Reading a minibinder interface through its variants

The target is the DUF4352 domain-containing protein from Listeria.

Target sequence: MKKKMAMILSACTLVAGLTACGNTADTSDKTNDAKVEQKQEKNEVGKTVETSDLNLQVKSVTSGYAESKDKSKQMLIVEMNIKNTSKQESGAGAADFRVKADNGKTYEVYGMEAKNFGAAIPAGKSLVGKGYYEIPKDTKSVTFYYAPAGDIKGQWTLTVPAK

Starting binder: MDLRDNYEDILSRVRRILRYAWQVGLPLEIDGEEYVLNVWFDKEEDVFIAAIVPVGEKEARTARGKTAEDAIRALAA

Backbone model:
Amino acid sequence: MKKKMAMILSACTLVAGLTACGNTADTSDKTNDAKVEQKQEKNEVGKTVETSDLNLQVKSVTSGYAESKDKSKQMLIVEMNIKNTSKQESGAGAADFRVKADNGKTYEVYGMEAKNFGAAIPAGKSLVGKGYYEIPKDTKSVTFYYAPAGDIKGQWTLTVPAK
Amino acid sequence: MDLRDNYEDILSRVRRILRYAWQVGLPLEIDGEEYVLNVWFDKEEDVFIAAIVPVGEKEARTARGKTAEDAIRALAA
């Protein structure tokens, strides 16, 4: 039974779907907007995404030093509040999410971080947890994706805070 | 630290979480000491990695396996 879950892990390589999603944002022209247009949703900290069984909120974003000794990297730390709104057990973990940096590249969880959350969530209960992602030090903005089974179920545009 | 005495309970809890998530962050208490067990799939190396670290410390002991169970068993070796 559990072996089939490993096969689902392989399905996460549907990264191709994510690339198609993240690429077509009419970002190209933004310049004209010179940022002045103030789309308040540019930093979506506090936003809750609703799925069939979970309500996922990004509570905060912070940055820290990278663990990998790569001086070109920083640690993006995303704190989440996740409520199981269904009548069955569910769960979530840091590796269910991915970070697409403003350089166009997608970064997986920094798995060696022992503080990465990953737990089952009983029906009706909530979990607060942090995910840790190493990204380029000069990154200013990211798109944070919830895609536990490969397809994107939610996303947030997040500003990377200055250290 | 003797993971073997708690192995079946640990595996049961890890399997339960992996039904829903791709990362396990499981607090453990072994012989009165607190640890965190992390288990995840490393896509670049195409293996599962299990890491165990005492709470408050940074340096983890790690092991790898083709399955999460294999990785955890290798930690206990």
């Amino acid at each position: 039974m559990k072996k089939k879950m490993a096969m689902i892990l392989s399905a996460c390589t549907l990264v191709a779907g994510l690339t198609a999603c993240g690429n077509t944002a009419d970002t190209s022209d933004k310049t004209n907007d010179a940022k002045v247009e103030q789309k308040q949703e540019k930093n979506e900290v506090g936003k809750t995404v609703e799925t069939s069984d979970l309500n996922l909120q990004v509570k905060s974003v912070t940055s820290g030093y990278a663990e990998s000794k790569d001086k070109s990297k920083q640690m993006l730390i995303v704190e989440m509040n996740i409520k199981n709104t269904s009548k069955q057990e569910s769960g979530a973990g840091a590796a269910d999410f991915r970070v697409k940096a403003d350089n166009g590249k997608t970064y997986e969880v920094y798995g060696m971080e022992a503080k990465n959350f990953g737990a089952a969530i009983p029906a009706g209960k909530s979990l607060v947890g942090k995910g840790y992602y190493e990204i380029p030090k000069d990154t200013k903005s990211v798109t944070f994706y919830y895609a536990p089974a490969g397809d994107i179920k939610g996303q947030w545009t997040l500003t990377v805070p200055a250290k | 630290m003797d993971l073997r005495d708690n192995y079946e309970d640990i595996l049961s809890r890890v399997r339960r979480i992996l039904r829903y998530a791709w990362q396990v962050g499981l607090p453990l208490e072994i012989d009165g000491e607190e640890y965190v067990l992390n288990v995840w799939f490393d896509k670049e190396e195409d293996v599962f990695i299990a890491a165990i670290v005492p709470v408050g410390e940074k340096e983890a002991r790690t092991a790898r396996g083709k399955t999460a169970e294999d990785a955890i068993r290798a930690l206990a070796a």

All structures and effects on binding here are computed predictions, presumably reasonable guesses but not measurements.

Problem. Trial 1 changes the binder's first helix: L to V at position 18 and R to W at position 19. Both original residues graze target M5, and R19 also grazes target M1. How does binding respond?

Solution. Predicted affinity is far lower, with no reliable placement of the binder. Such faint contacts do not explain the loss. The starting design remains the incumbent, the running best on which each trial builds.

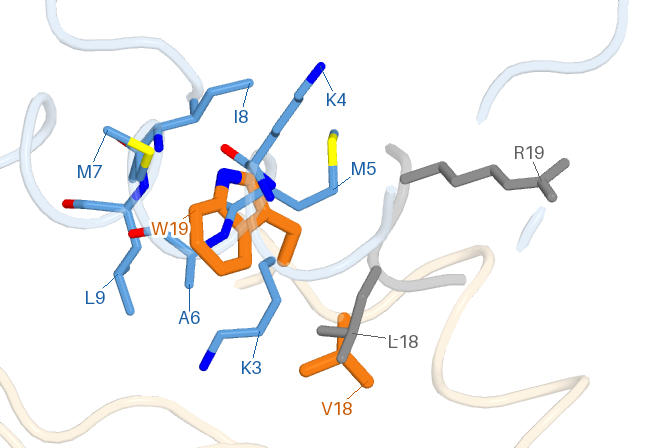
The edits at positions 18 and 19 on the earlier pose, with old side chains gray, new ones orange and target K3 through L9 blue. These views use one predicted model apiece and draw its polar contacts as dashes; the text goes by what most predictions agree on, which may be fewer bonds.

Problem. Trial 2 pairs L to I at position 18 with N to M at position 38. In the binder's second strand, N38 rests against target A114 and hydrogen-bonds to its backbone. What follows?

Solution. Computed binding goes down sharply, and the pose is uncertain. Methionine's side chain cannot donate that hydrogen bond, which may contribute.

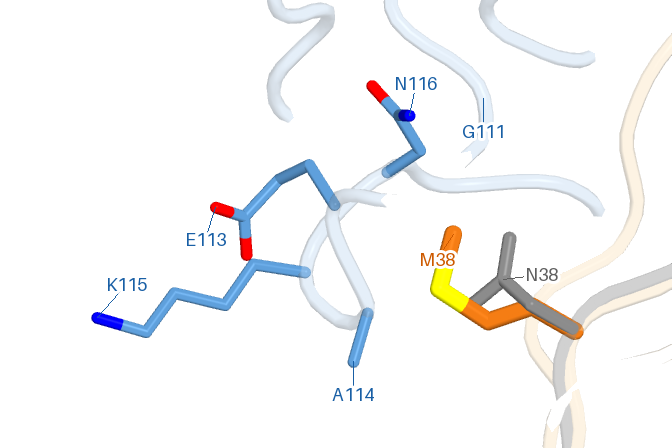
N to M at position 38, overlaid on the earlier pose near target A114 and N116.

Problem. Trial 3 makes I to L at position 17, where the first helix meets target A119. Are these isomers interchangeable?

Solution. The edit is predicted to be strongly deleterious, leaving no dependable arrangement. Since both residues are hydrophobic, shape probably matters here.

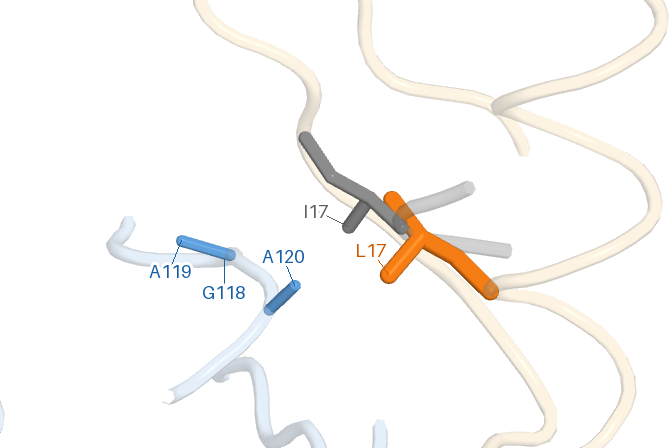
I to L at position 17, beside target G118, A119 and A120.

Problem. Trial 4 combines G to L at position 25 and V to T at position 36. First-strand G25 shares a backbone hydrogen bond with target G118, while second-strand V36 brushes target A114. What happens?

Solution. The modelled interaction gets much weaker and its geometry unclear. Leucine might crowd the backbone pairing, although neither edit is tested alone.

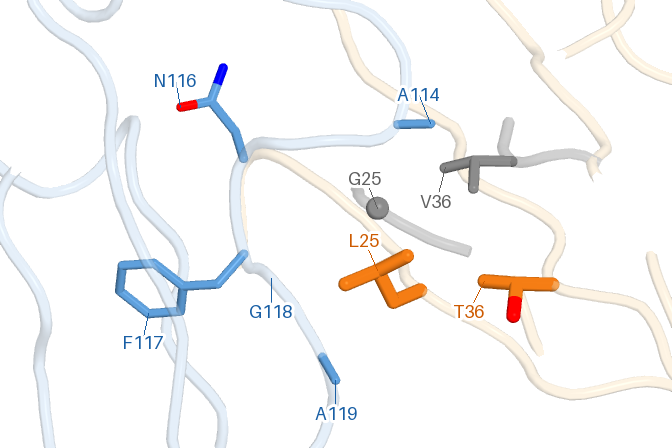
The edits at positions 25 and 36, near target A114 and G118.

Problem. Trial 5 revisits the rim and that backbone pairing, with R to W at position 19 and G to T at position 25. How does this combination fare?

Solution. It is predicted to impair binding severely, and no convincing complex emerges. Even threonine may be too bulky for glycine's place, but the tryptophan could also be responsible.

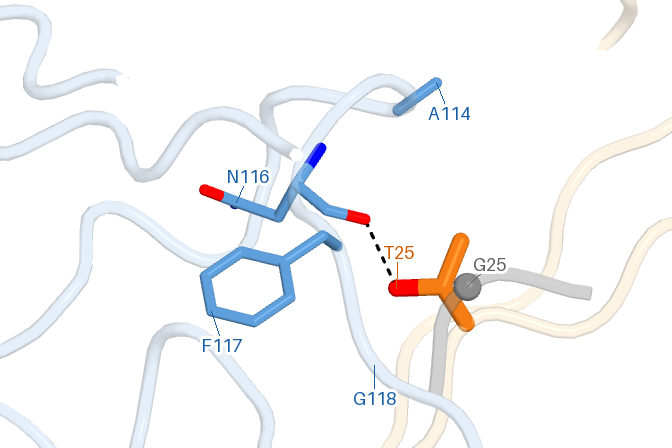
G to T at position 25, near target F117 and G118.

Problem. Trial 6 makes R to E at position 15, Y to P at position 20 and W to S at position 22. Binder R15 has no lasting contact. Helical Y20 hydrogen-bonds to target E89 and covers E89, S90, G91 and A120. Loop residue W22 touches target A95 and P148 and hydrogen-bonds with D96 and P148. What is the net effect?

Solution. Predicted affinity is much lower, with the binder's position unresolved. Proline removes the aromatic ring and may distort the helix, though the edits cannot be separated here.

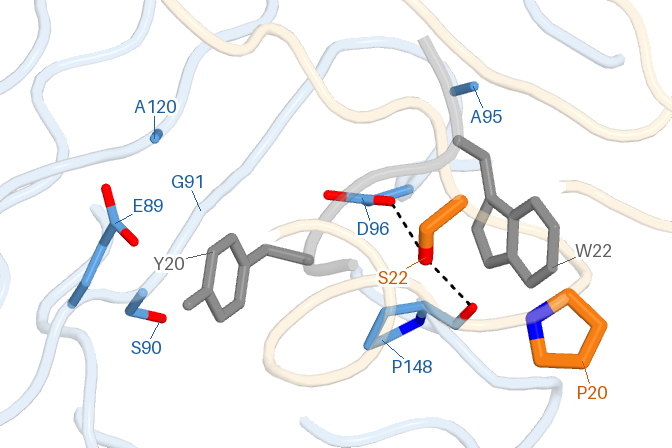
The edits at positions 20 and 22, with target E89, D96 and P148.

Problem. Trial 7 brings R to Y at position 19, W to F at position 22 and K to H at position 58. Binder W22 bonds to the backbone of target P148, whereas loop residue K58 lacks a steady partner. Which way does binding move?

Solution. Computed binding goes far down. Without a trustworthy pose, the contacts cannot say why.

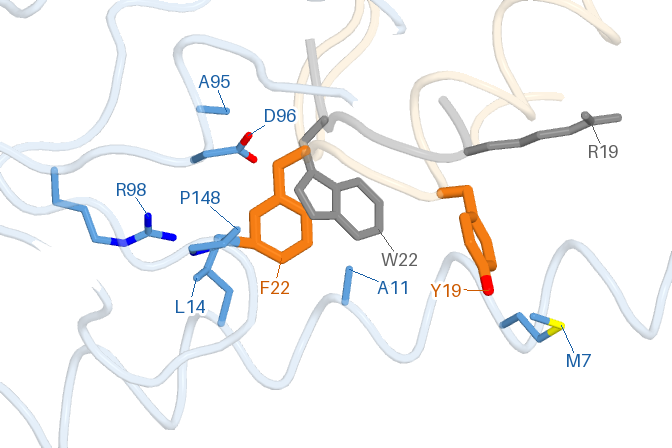
The edits at positions 19 and 22, with target M7, A95 and P148.

Problem. Trial 8 makes Y to N at position 20 and W to I at position 22, replacing the rings over target G91 and A95. What results?

Solution. The pair is predicted to be highly deleterious, and placement is doubtful. Asparagine plausibly covers too little of the surface beneath tyrosine.

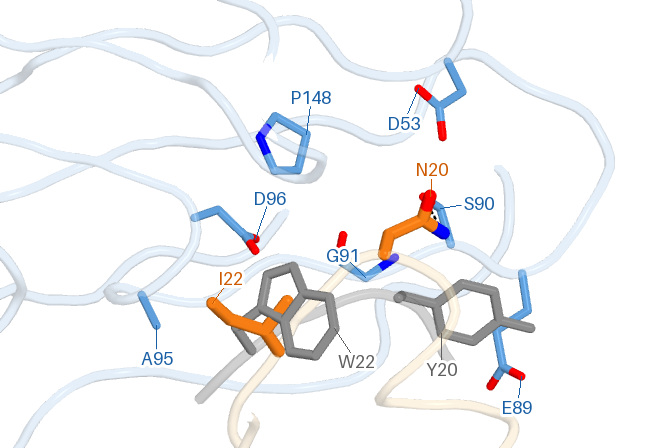
The edits at positions 20 and 22, near target E89, G91 and A95.

Problem. Trial 9 combines R to V at position 16, K to R at position 58 and T to F at position 62. Helical R16 forms a salt bridge with target E89, and fourth-strand T62 leans on target M112. How does the exchange play out?

Solution. The modelled interaction becomes far weaker, with no settled pose. Losing the charge pair is one likely contributor.

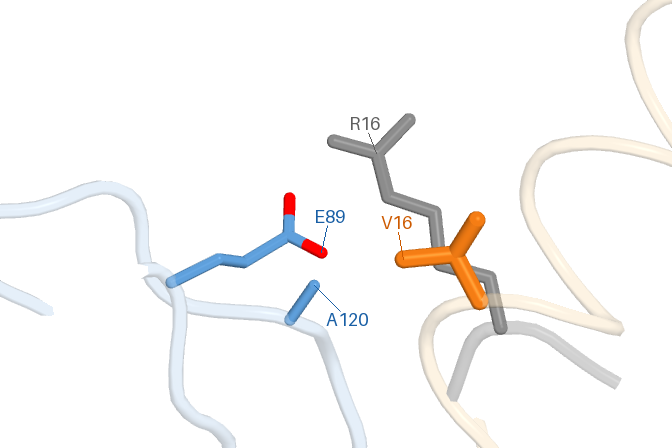
R to V at position 16, with target E89 and A120.

Problem. Trial 10 makes W to S at position 22 alone, removing the ring beside target A95 and P148. What does serine do there?

Solution. Predicted affinity is higher, and this variant becomes the incumbent. Binder S22 gives up target P148, keeps the A95 contact and the backbone bond to D96, and adds a side-chain hydrogen bond to D96. A small hydroxyl seems well suited to that carboxylate. Suspicion in trial 6 therefore shifts to its other edits.

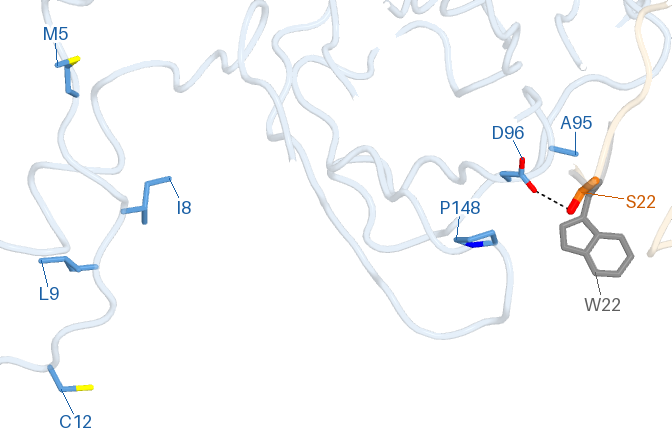
W to S at position 22, with target A95, D96 and P148.

Problem. Trial 11 makes R to I at position 16, A to N at position 21 and K to Y at position 58. In the incumbent, R16 pairs with target E89, loop residue A21 sits against target A92, and K58 now forms a salt bridge with target E67. What should we expect?

Solution. Computed binding drops steeply, and the complex is poorly defined. Removed charges or crowding at position 21 could account for it.

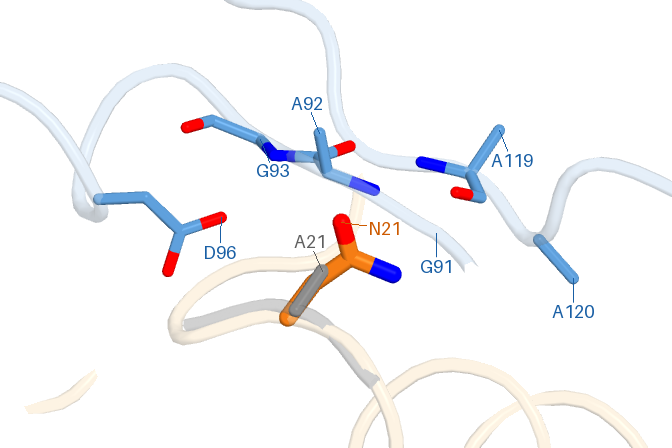
A to N at position 21, overlaid on the earlier pose near target A92.

Problem. Trial 12 introduces I to E at position 17, G to K at position 25 and A to N at position 51. Binder I17 and G25 meet target A119 and G118; third-strand A51 has no regular contact. What is the effect?

Solution. These edits are predicted to impair binding greatly, yielding no credible pose. Long charged side chains probably fit this uncharged stretch badly.

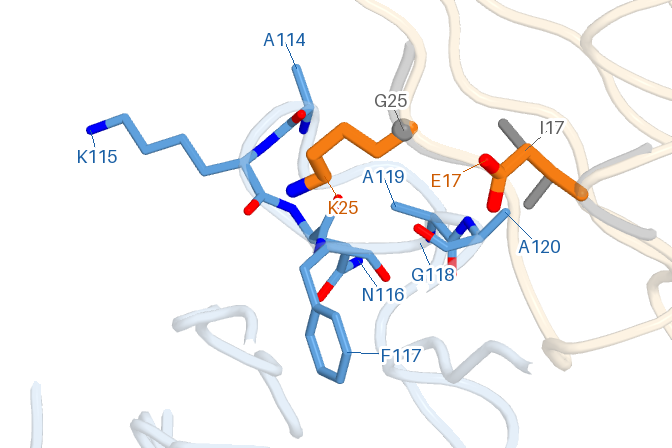
The edits at positions 17 and 25, overlaid on the earlier pose near target G118 and A119.

Problem. Trial 13 makes A to K at position 21, S to V at position 22 and W to Y at position 40. The loop residues engage target A92, A95 and D96, and second-strand W40 lies over target G111 and M112. How does it rank?

Solution. Predicted affinity is far lower, and the arrangement is unreliable. Valine lacks serine's hydroxyl, lysine may crowd the loop and tyrosine offers a smaller ring, so each is a suspect.

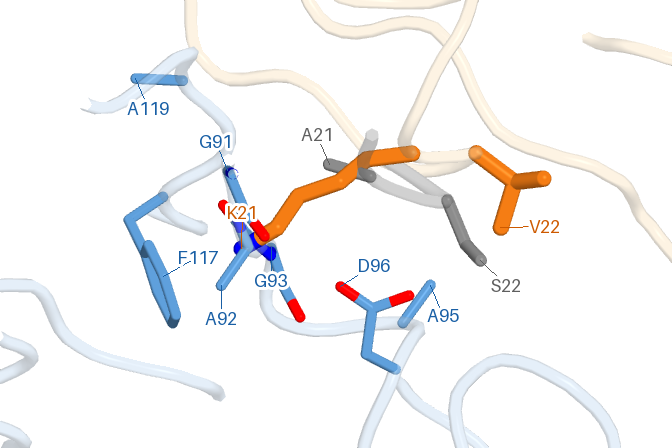
The edits at positions 21 and 22, with target A92, A95 and D96.

Problem. Trial 14 makes F to Y at position 48, A to L at position 60 and T to V at position 62. Third-strand F48 and loop residue A60 lack persistent contacts, while T62 touches target M112. What changes?

Solution. The modelled interaction gets stronger, and all three edits carry forward. Binder L60 now joins V62 against target M112, while Y48 stays unengaged. A more hydrophobic pocket for the methionine is the likely reason, though no edit is isolated.

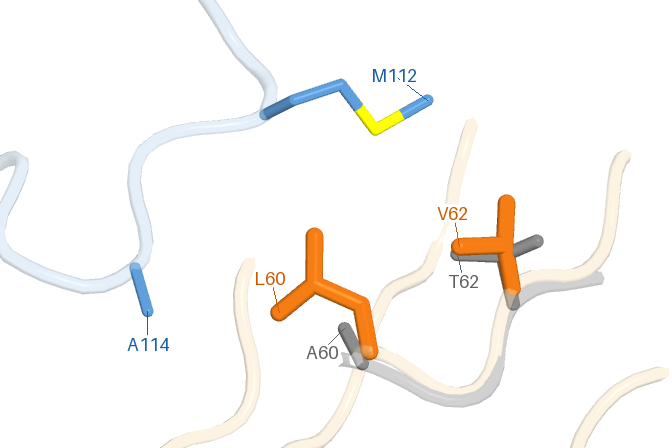
The edits at positions 60 and 62, with target M112 and A114.

Problem. Trial 15 makes Y to Q at position 20, where tyrosine spans target E89 to G91 and hydrogen-bonds to E89. Can glutamine stand in?

Solution. Computed binding goes down heavily, with no clear pose. Glutamine can also donate hydrogen bonds, so the ring's reach and flat face probably matter.

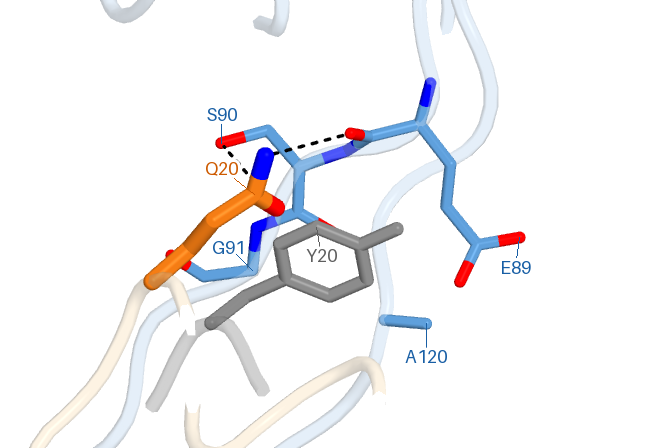
Y to Q at position 20, with target E89, S90 and G91.

Problem. Trial 16 makes V to E at position 62, against target M112. What does a charge do here?

Solution. The edit is predicted to be deleterious. Binder E62 only skims M112, and binder N38 loses a hydrogen bond to the backbone of target N116. A carboxylate is presumably a poor neighbor for nonpolar methionine.

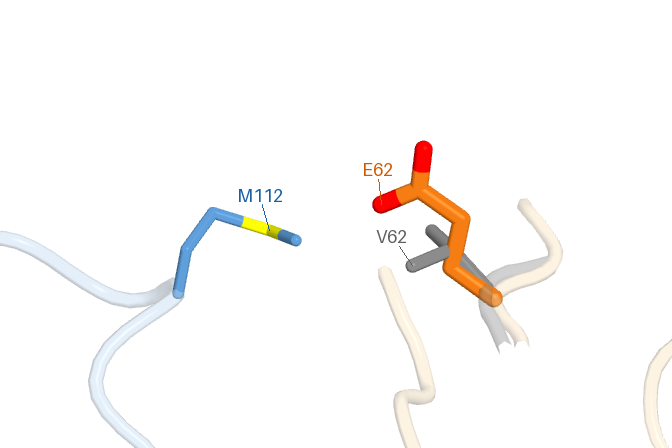
V to E at position 62, beside target M112.

Problem. Trial 17 pairs I to S at position 17 with I to L at position 49. Binder I17 touches target A119; third-strand I49 has no consistent contact. Where does this lead?

Solution. Predicted affinity is much lower. Binder S17 still touches A119, and S17 and N38 gain hydrogen bonds to the target backbone at A120 and A114. However, binder Q23 loses its packing against target G93 and A95, as does binder K43 against target E108. The new bonds apparently cannot repay the looser fit, whichever edit causes it.

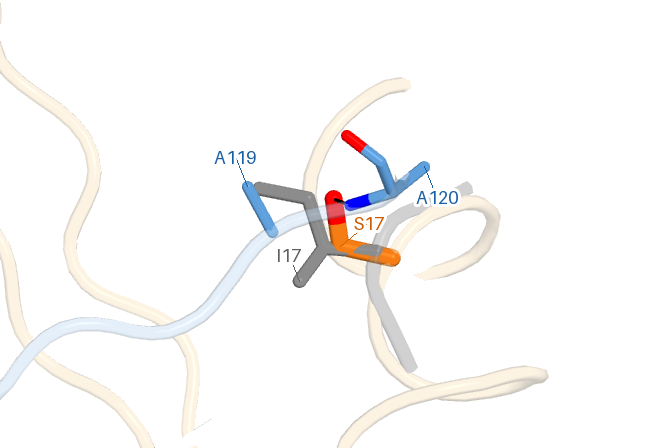
I to S at position 17 near target A119 and A120, with the old binder overlaid on the new pose.

Problem. Trial 18 makes N to H at position 6 and I to L at position 72, in the first and second helices. Neither residue steadily touches the target. Does anything shift?

Solution. The pair is predicted to improve binding and is kept. Neither new residue engages the target, so direct contacts do not explain the gain.

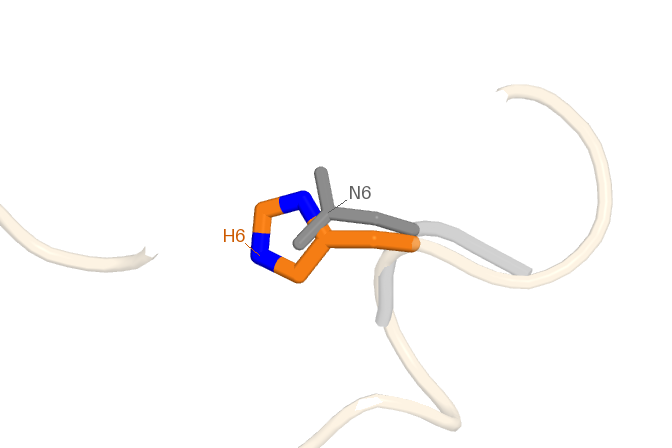
N to H at position 6, with no target residue close enough to draw.

The best design carries the edits of trials 10, 14 and 18, and its predicted affinity is far higher than the starting binder's.

Final sequence: MDLRDHYEDILSRVRRILRYASQVGLPLEIDGEEYVLNVWFDKEEDVYIAAIVPVGEKELRVARGKTAEDALRALAA

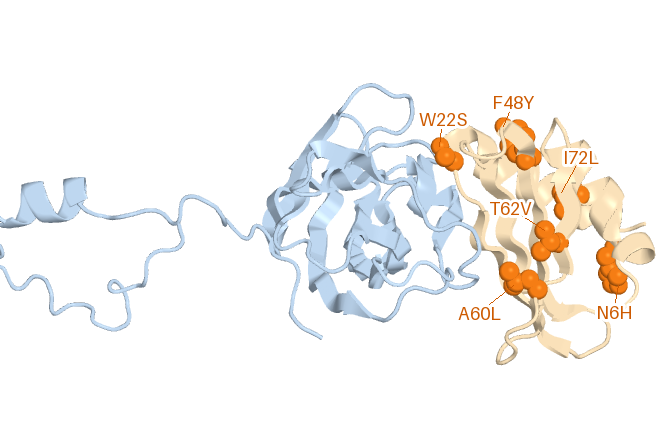
The final complex, with the target pale blue, the binder pale orange and the changed side chains as orange spheres.

The predictions favor a helix offering positive R16 to target E89, aromatic Y20 across target E89 to G91, and branched, hydrophobic I17 against target A119. In the following loop and strand, they favor small A21 at target A92, the S22 hydroxyl at target D96, Q23 against target G93 and A95, and G25 paired with target G118. Binder N38 bonds to the target backbone, binder K43 pairs with target E108, and nonpolar W40, I49, L60 and V62 surround target M112. The predictions argue against reshaping position 17, losing the ring at 20 or placing an acid at 62 and, less certainly, against bulk at 21 or 25.